The target was ARL14 effector protein-like from Hydra vulgaris.

Target sequence: MNKILCTVGILSNDQSHKMVYTKSIGLKDLSSYSEKDRNLLLWRSGLSILNVNVKICLHHEQILLNRFANSQKNCIDPFKKHTTNINGGLREIDIQLAKDMCSIGIKTTPGFKMCPSCRKELVKK

Starting nanobody, numbered sequentially along the chain: QVQLVESGGGSVQAGGSLRLSCAASGNLLGVFMIGWFRQAPGKEREGVAALMLIGETPYYADSVKGRFTVSLDNAKNTVYLQMNSLKPEDTALYYCAAWVSRDGLPPLDLRAYQYWGQGTQVTVSA

Backbone model:
Amino acid sequence: MNKILCTVGILSNDQSHKMVYTKSIGLKDLSSYSEKDRNLLLWRSGLSILNVNVKICLHHEQILLNRFANSQKNCIDPFKKHTTNINGGLREIDIQLAKDMCSIGIKTTPGFKMCPSCRKELVKK
Amino acid sequence: QVQLVESGGGSVQAGGSLRLSCAASGNLLGVFMIGWFRQAPGKEREGVAALMLIGETPYYADSVKGRFTVSLDNAKNTVYLQMNSLKPEDTALYYCAAWVSRDGLPPLDLRAYQYWGQGTQVTVSA
Repeated sequence: MNKILCTVGILSNDQSHKMVYTKSIGLKDLSSYSEKDRNLLLWRSGLSILNVNVKICLHHEQILLNRFANSQKNCIDPFKKHTTNINGGLREIDIQLAKDMCSIGIKTTPGFKMCPSCRKELVKK
Repeated sequence: QVQLVESGGGSVQAGGSLRLSCAASGNLLGVFMIGWFRQAPGKEREGVAALMLIGETPYYADSVKGRFTVSLDNAKNTVYLQMNSLKPEDTALYYCAAWVSRDGLPPLDLRAYQYWGQGTQVTVSA
């Protein structure tokens, strides 16, 4: 059973993806993606660029690239101030904002969302 | 699990340059950031520079901005710290460290890093 496996599935130890790996469907080398898409895949999966021979299956490509931002329905609450989920007025965190938030100690992911209150508080920082 | 080995330290005159290397091995699957830290005798260990591996985004302490540059050689799993215009106050034991899982801390906060090398000495003479 030495089949080539989706690297994201290995990292997550995702039991629901076993059949995808063993059927060898849609595996692509990470190097086959544009620079932007490579960065999004790594960021959203938690994989390191230091890994060699990273393989991405069609399933993880869909959820990490094509469906990721649209699936984010709530504010990520980066200051832990919400008592309920907030789904109104959301704006996406783009790549540059995610880098800026990291610089002040807020590790986040491009495609996550923030409500107006959290965006306003971020500016005060 | 993650092993880090620093090299490239040495003695240099003020105004000189050195390049430090941090070779990473082991289970690198989730390494998010490689940071450089330094500790002078009798002082606290402090953050110098860090490289977010995604997009190779650098972060620098104010005291080294414009003089130090971090970079990645992905083929060798090695992060470099190029140190130019060295000053006697840069004298310290330099460590690299790997950030895998801790959230909520800035890139130059040593508490964010789980794996550490053994250090390489840099000595800058006046």

All structures and binding outcomes described here came from computational prediction, and none was measured.

The first variant carried L29T in CDR1, where leucine had rested against target L11, L47 and N51 and made backbone hydrogen bonds to S48 and N51. It ranked better and became the reference. T29 traded those contacts for a side-chain hydrogen bond to N51, while binder R102 gained one to the target W43 backbone. A small polar residue may have suited this partly polar loop.

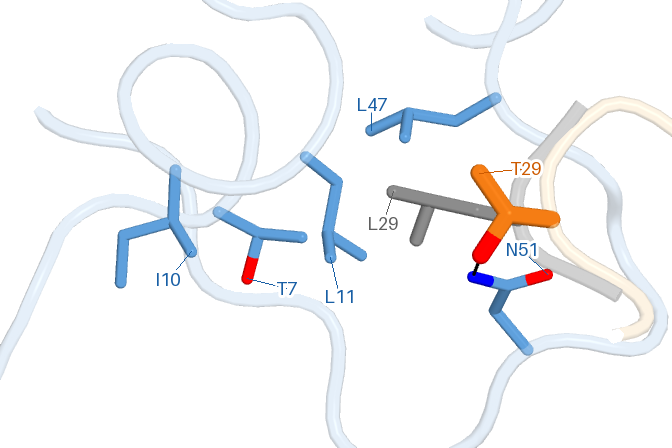
L29T near target L11, L47 and N51, with the old side chain gray, the new one orange and target residues blue. Only one of the repeated predictions is pictured each time, with dashes for its possible hydrogen bonds; a bond that most other predictions lack is treated as absent in the text.

G55P replaced a CDR2 glycine that had only grazed target N39. Computed binding went down. Proline reached target W43 and K99, but binder M52 lost W43 and binder T57 lost its hydrogen bond to K99. The rigid ring probably distorted the loop.

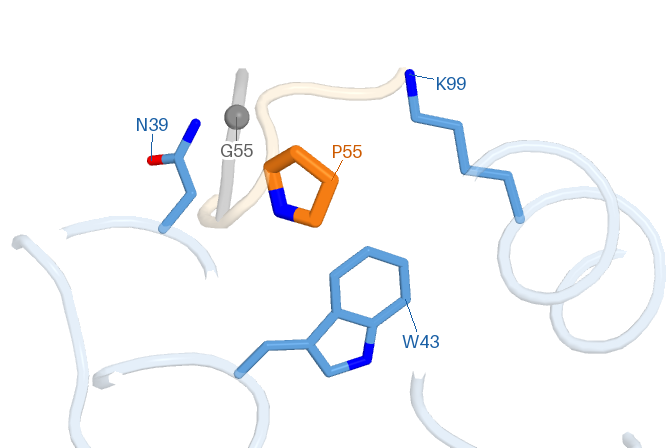
G55P with target N39, W43 and K99.

T57Y in CDR2 was combined with P107S in CDR3. Threonine had hydrogen-bonded to and lain against target K99, and proline had covered target C102 and S103. The variant ranked far worse. No reliable bound arrangement was predicted, so neither change could be singled out.

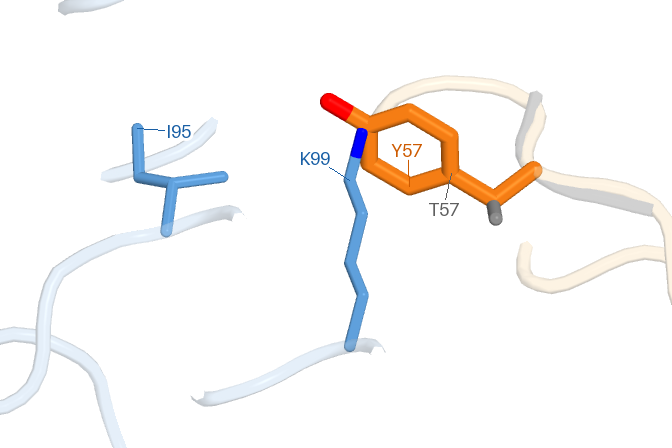
T57Y, overlaid on the earlier design's pose, with target I95 and K99.

T29A and I54T altered the threonine bonded to target N51 and a CDR2 isoleucine seated against target N39, L42 and W43. Computed binding fell sharply. A29 only brushed L11 and N51, T54 lost L42, and binder R102 lost its bond to W43. Removing a hydroxyl at one site and nonpolar surface at the other could both have contributed.

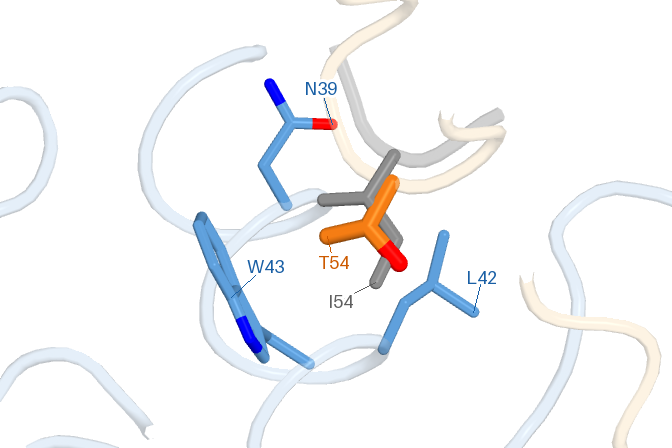
I54T with target N39, L42 and W43.

I54S changed the same isoleucine alone, at its site on the target's N39–W43 helical turn. This variant ranked far worse. Serine retained only W43, and binder V31, M52 and T57 also lost interactions, suggesting that it was too small to hold the loop in place.

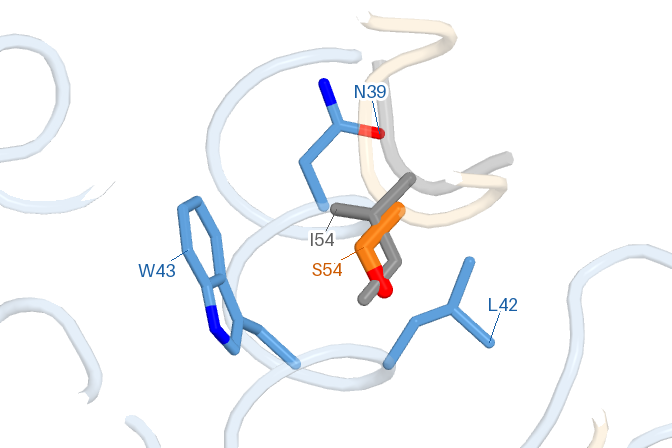
I54S with target N39, L42 and W43.

L28V shortened a CDR1 leucine that had touched target L50. The ranking was essentially unchanged. Valine kept L50 and added N51, so a smaller nonpolar group appeared sufficient.

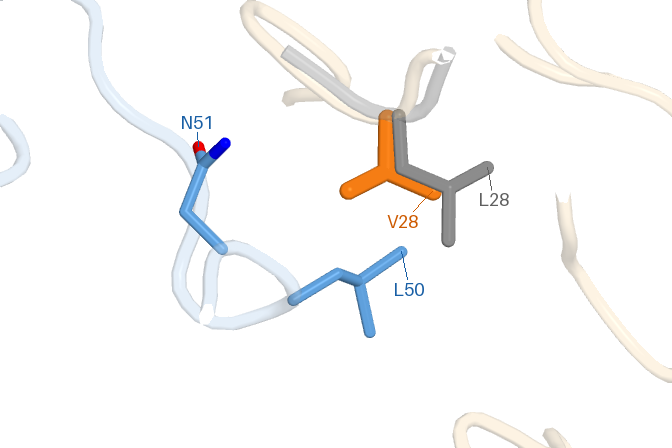
L28V with target L50 and N51.

I54L substituted an isomer for the isoleucine facing target N39, L42 and W43. Computed binding went down. Leucine held L42 and W43 but lost N39. With size and hydrophobicity conserved, the position of the side-chain branch probably mattered.

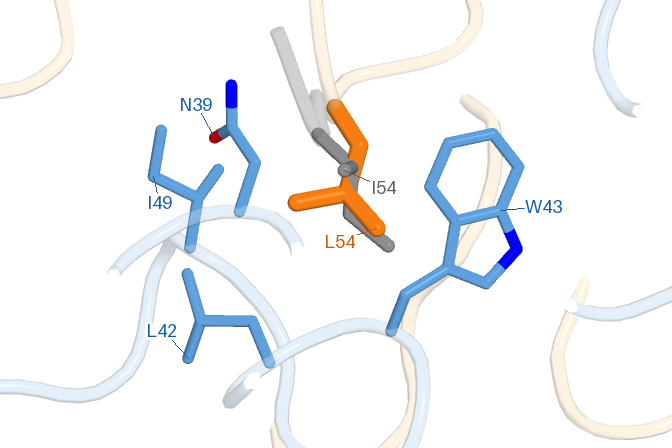
I54L with target N39, L42, W43 and I49.

L53F and Y59K were made together in CDR2. Leucine had lain against target I49 and L50, while tyrosine had touched target S103 and hydrogen-bonded to the K99 backbone. The pair ranked far worse. The complex could not be modelled with confidence, leaving the cause unresolved.

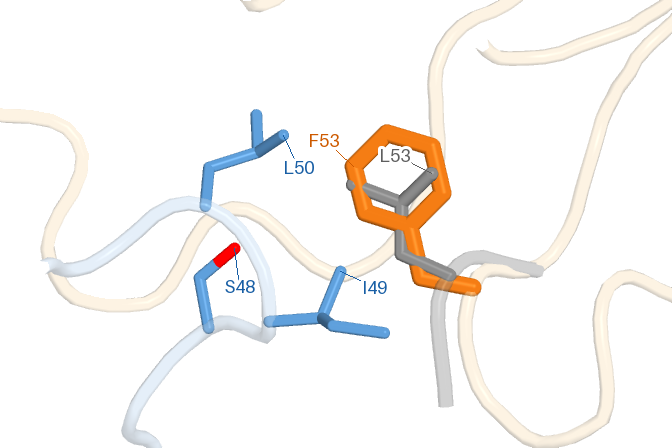
L53F with target S48, I49 and L50.

Y59K was next paired with P107L, changing two residues that had shared target S103 and had also contacted K99 and C102, respectively. Computed binding dropped steeply. K59 found no stable contact, L107 kept only S103, and binder T57 disengaged from K99. Lysine may have been repelled by K99, although its effect was not separated from the loss of proline.

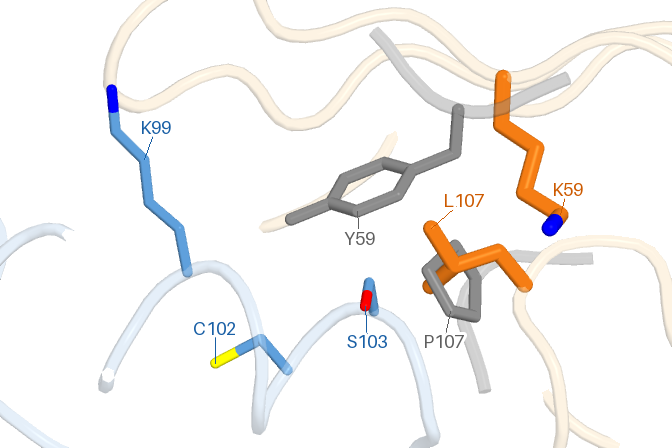
P107L and Y59K with target K99, C102 and S103.

G30T in CDR1 accompanied W99R in CDR3. Glycine had lightly touched target G46, S48 and N51, and tryptophan had made no consistent target contact. Computed binding went up, and both changes entered the reference. T30 settled against target L11, binder T29 replaced its side-chain bond with backbone bonds to S48 and N51, and binder R102 bonded to the G46 backbone. Binder R99 made no lasting contact either. The added CDR1 packing was a plausible explanation, but an indirect effect of arginine could not be excluded.

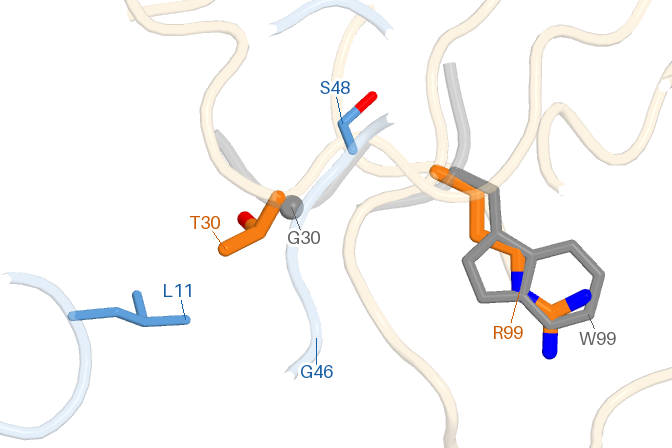
G30T and W99R, shown with target L11, G46 and S48.

G104Q and P107N both lay in CDR3, where glycine had formed a backbone hydrogen bond with target I106 and proline had rested on target C102 and S103. The variant ranked far worse. Q104 touched target I106 and K107 without that bond, N107 barely reached proline's partners, and binder P106 left target G105. Replacing both glycine and proline likely reshaped the loop.

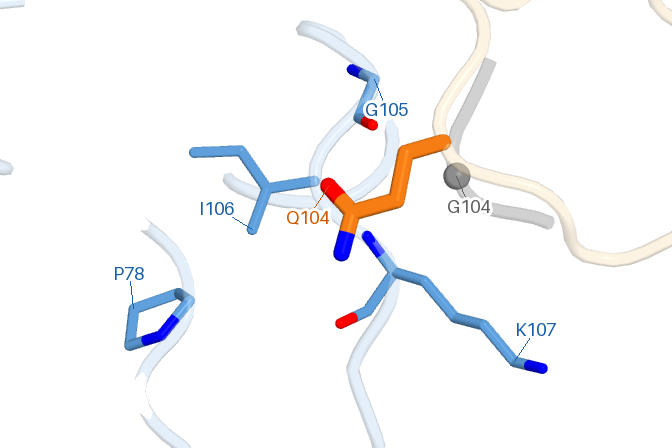
G104Q with target P78, G105, I106 and K107.

L28H and I54T changed the residue contacting target L50 and the one contacting N39, L42 and W43. Computed binding held roughly steady. H28 kept L50, T54 kept L42 and W43, and binder L53 gained packing and a backbone bond with target I49. Threonine branches at the same carbon as isoleucine and may have partly mimicked it, though compensation by histidine or the updated reference was also possible.

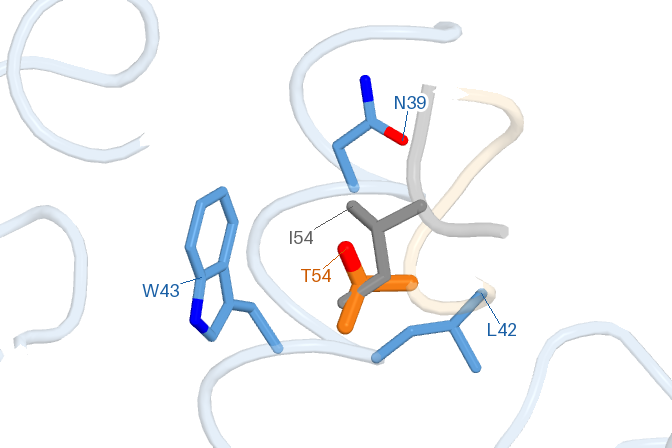
I54T, from the variant with L28H, beside target N39, L42 and W43.

I54S was then tested on the updated reference, again replacing the isoleucine against target N39, L42 and W43. It ranked worse, by less than before. Serine lost N39, and binder T29 lost its backbone bond to N51. The result was consistent with a preference for a side chain branched close to the backbone.

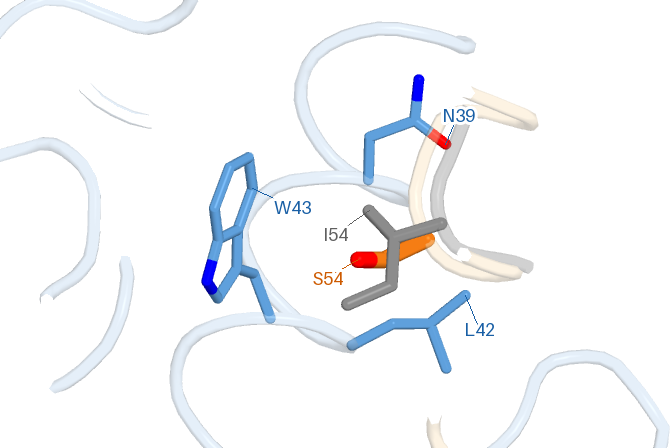
I54S in the updated reference, with target N39, L42 and W43.

P106D replaced a CDR3 proline lying against target G105. The variant ranked about level with the reference. Aspartate only skimmed target C102, S103 and G105, suggesting that proline's contact had contributed little.

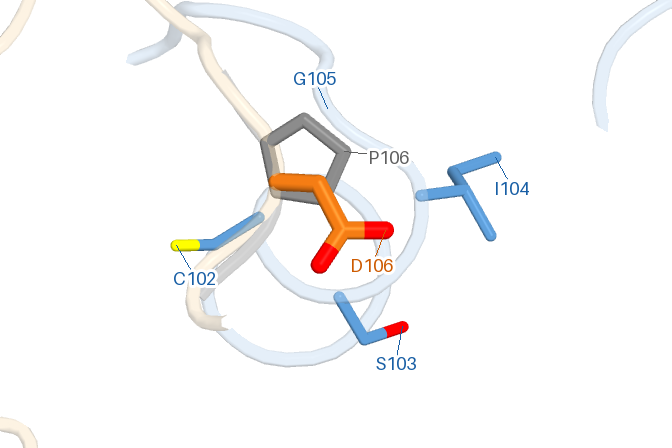
P106D with target C102, S103, I104 and G105.

T57V put a methyl group in place of the hydroxyl of the threonine bonded to target K99. Computed binding declined. Valine still lay against K99 but could not form the side-chain hydrogen bond, and binder T29 lost its backbone bond to N51. Since the two residues have similar shapes, polarity was the likely difference.

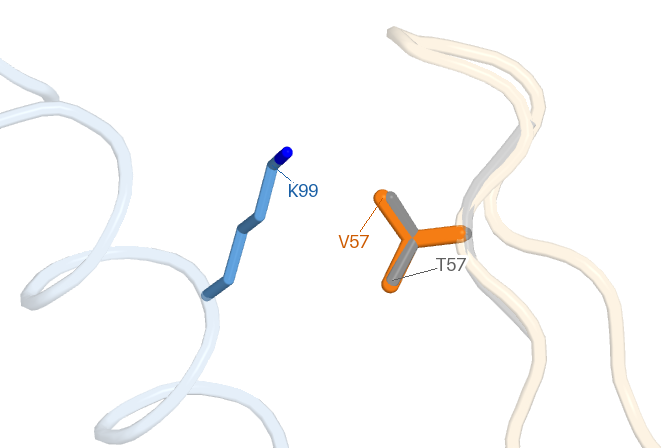
T57V with target K99.

T57V was repeated with T29D, altering both the partner of target K99 and the residue whose backbone had bonded to target S48 and N51. This variant also ranked worse. D29 kept the S48 bond and engaged N51 through its side chain, while V57 again lacked the K99 bond. Valine alone could have accounted for the decline, and aspartate offered no evident rescue.

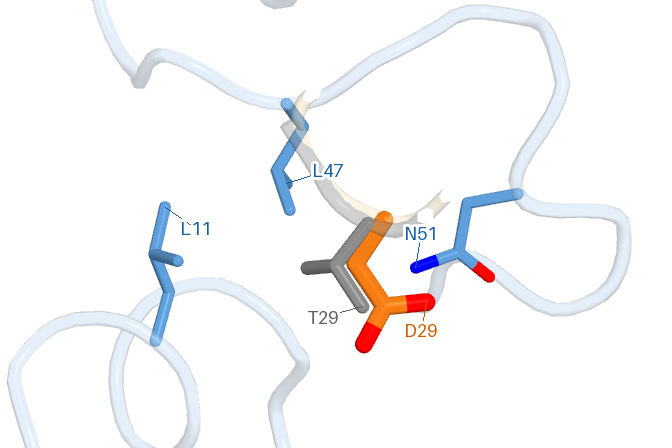
T29D with target L11, L47 and N51.

G55F placed an aromatic ring on the CDR2 glycine, whose only contact by then was a backbone hydrogen bond to target N39. Computed binding rose, and the variant became the reference. F55 preserved that bond and packed against target K36, N39, W43, I95 and K99. The ring apparently filled vacant space between two helices, meeting nonpolar side chains and the hydrocarbon stems of the lysines without proline's backbone constraint.

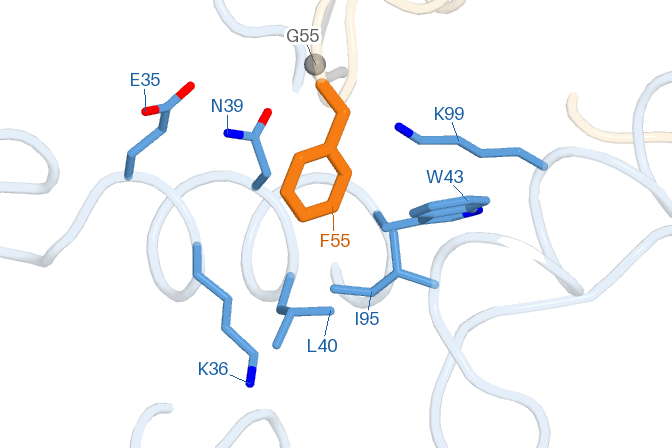
G55F with target K36, N39, W43, I95 and K99.

T57P replaced the threonine that, in this reference, touched target K99 without a hydrogen bond. It ranked far worse. Proline scarcely reached K99, and although binder E56 gained a backbone bond there, binder F55 lost K36 and its bond to N39. Binder L53 also left I49. Beyond removing the hydroxyl, proline probably bent CDR2 out of register.

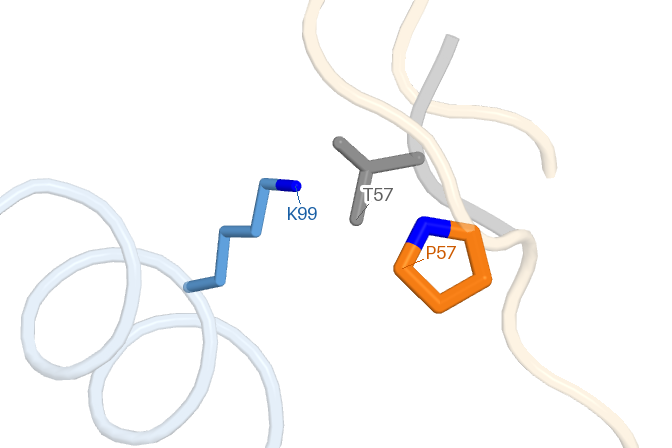
T57P with target K99.

The best design overall was the G55F variant, which combined L29T, G30T, W99R and G55F. It ranked far better than the starting nanobody, and its interface was predicted with confidence.

Final sequence: QVQLVESGGGSVQAGGSLRLSCAASGNLTTVFMIGWFRQAPGKEREGVAALMLIFETPYYADSVKGRFTVSLDNAKNTVYLQMNSLKPEDTALYYCAARVSRDGLPPLDLRAYQYWGQGTQVTVSA

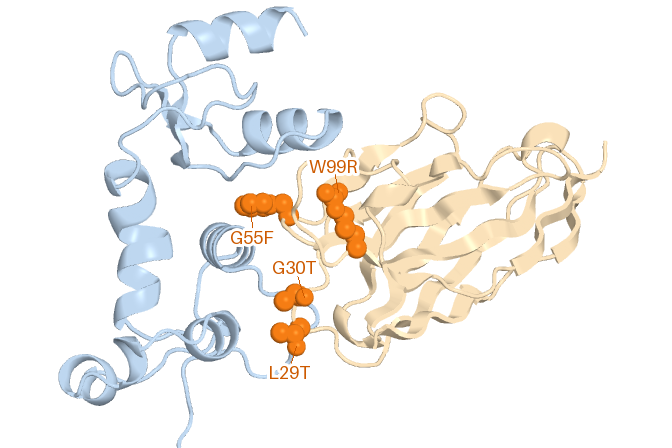
The final complex, with the target pale blue, the binder pale orange and side chains that differ from the start as orange spheres.

The predictions favored a binder whose CDR2 covered the surface around target W43, with aromatic F55 reaching toward I95 and K99 and branched, nonpolar I54 against N39 and L42. Threonine was the preferred residue at binder position 57, beside target K99. In CDR1, they favored small, polar T29 at the target's S48–N51 loop, with T30 against L11, although T30 was only tested together with R99. The final model also placed binder L53 on target I49 and L50, binder Y59 and P107 on target C102 and S103, and binder R102 in hydrogen bonds with the backbone of target L42, W43, G46 and L47.

Binder positions 28 and 106 tolerated the changes tried. The predictions disfavored proline at 55 or 57, valine at 57, and serine or leucine at 54, where threonine gave mixed results. Every variant that replaced binder L53, Y59, G104 or P107 ranked far worse, which argued for retaining them, though none was changed alone.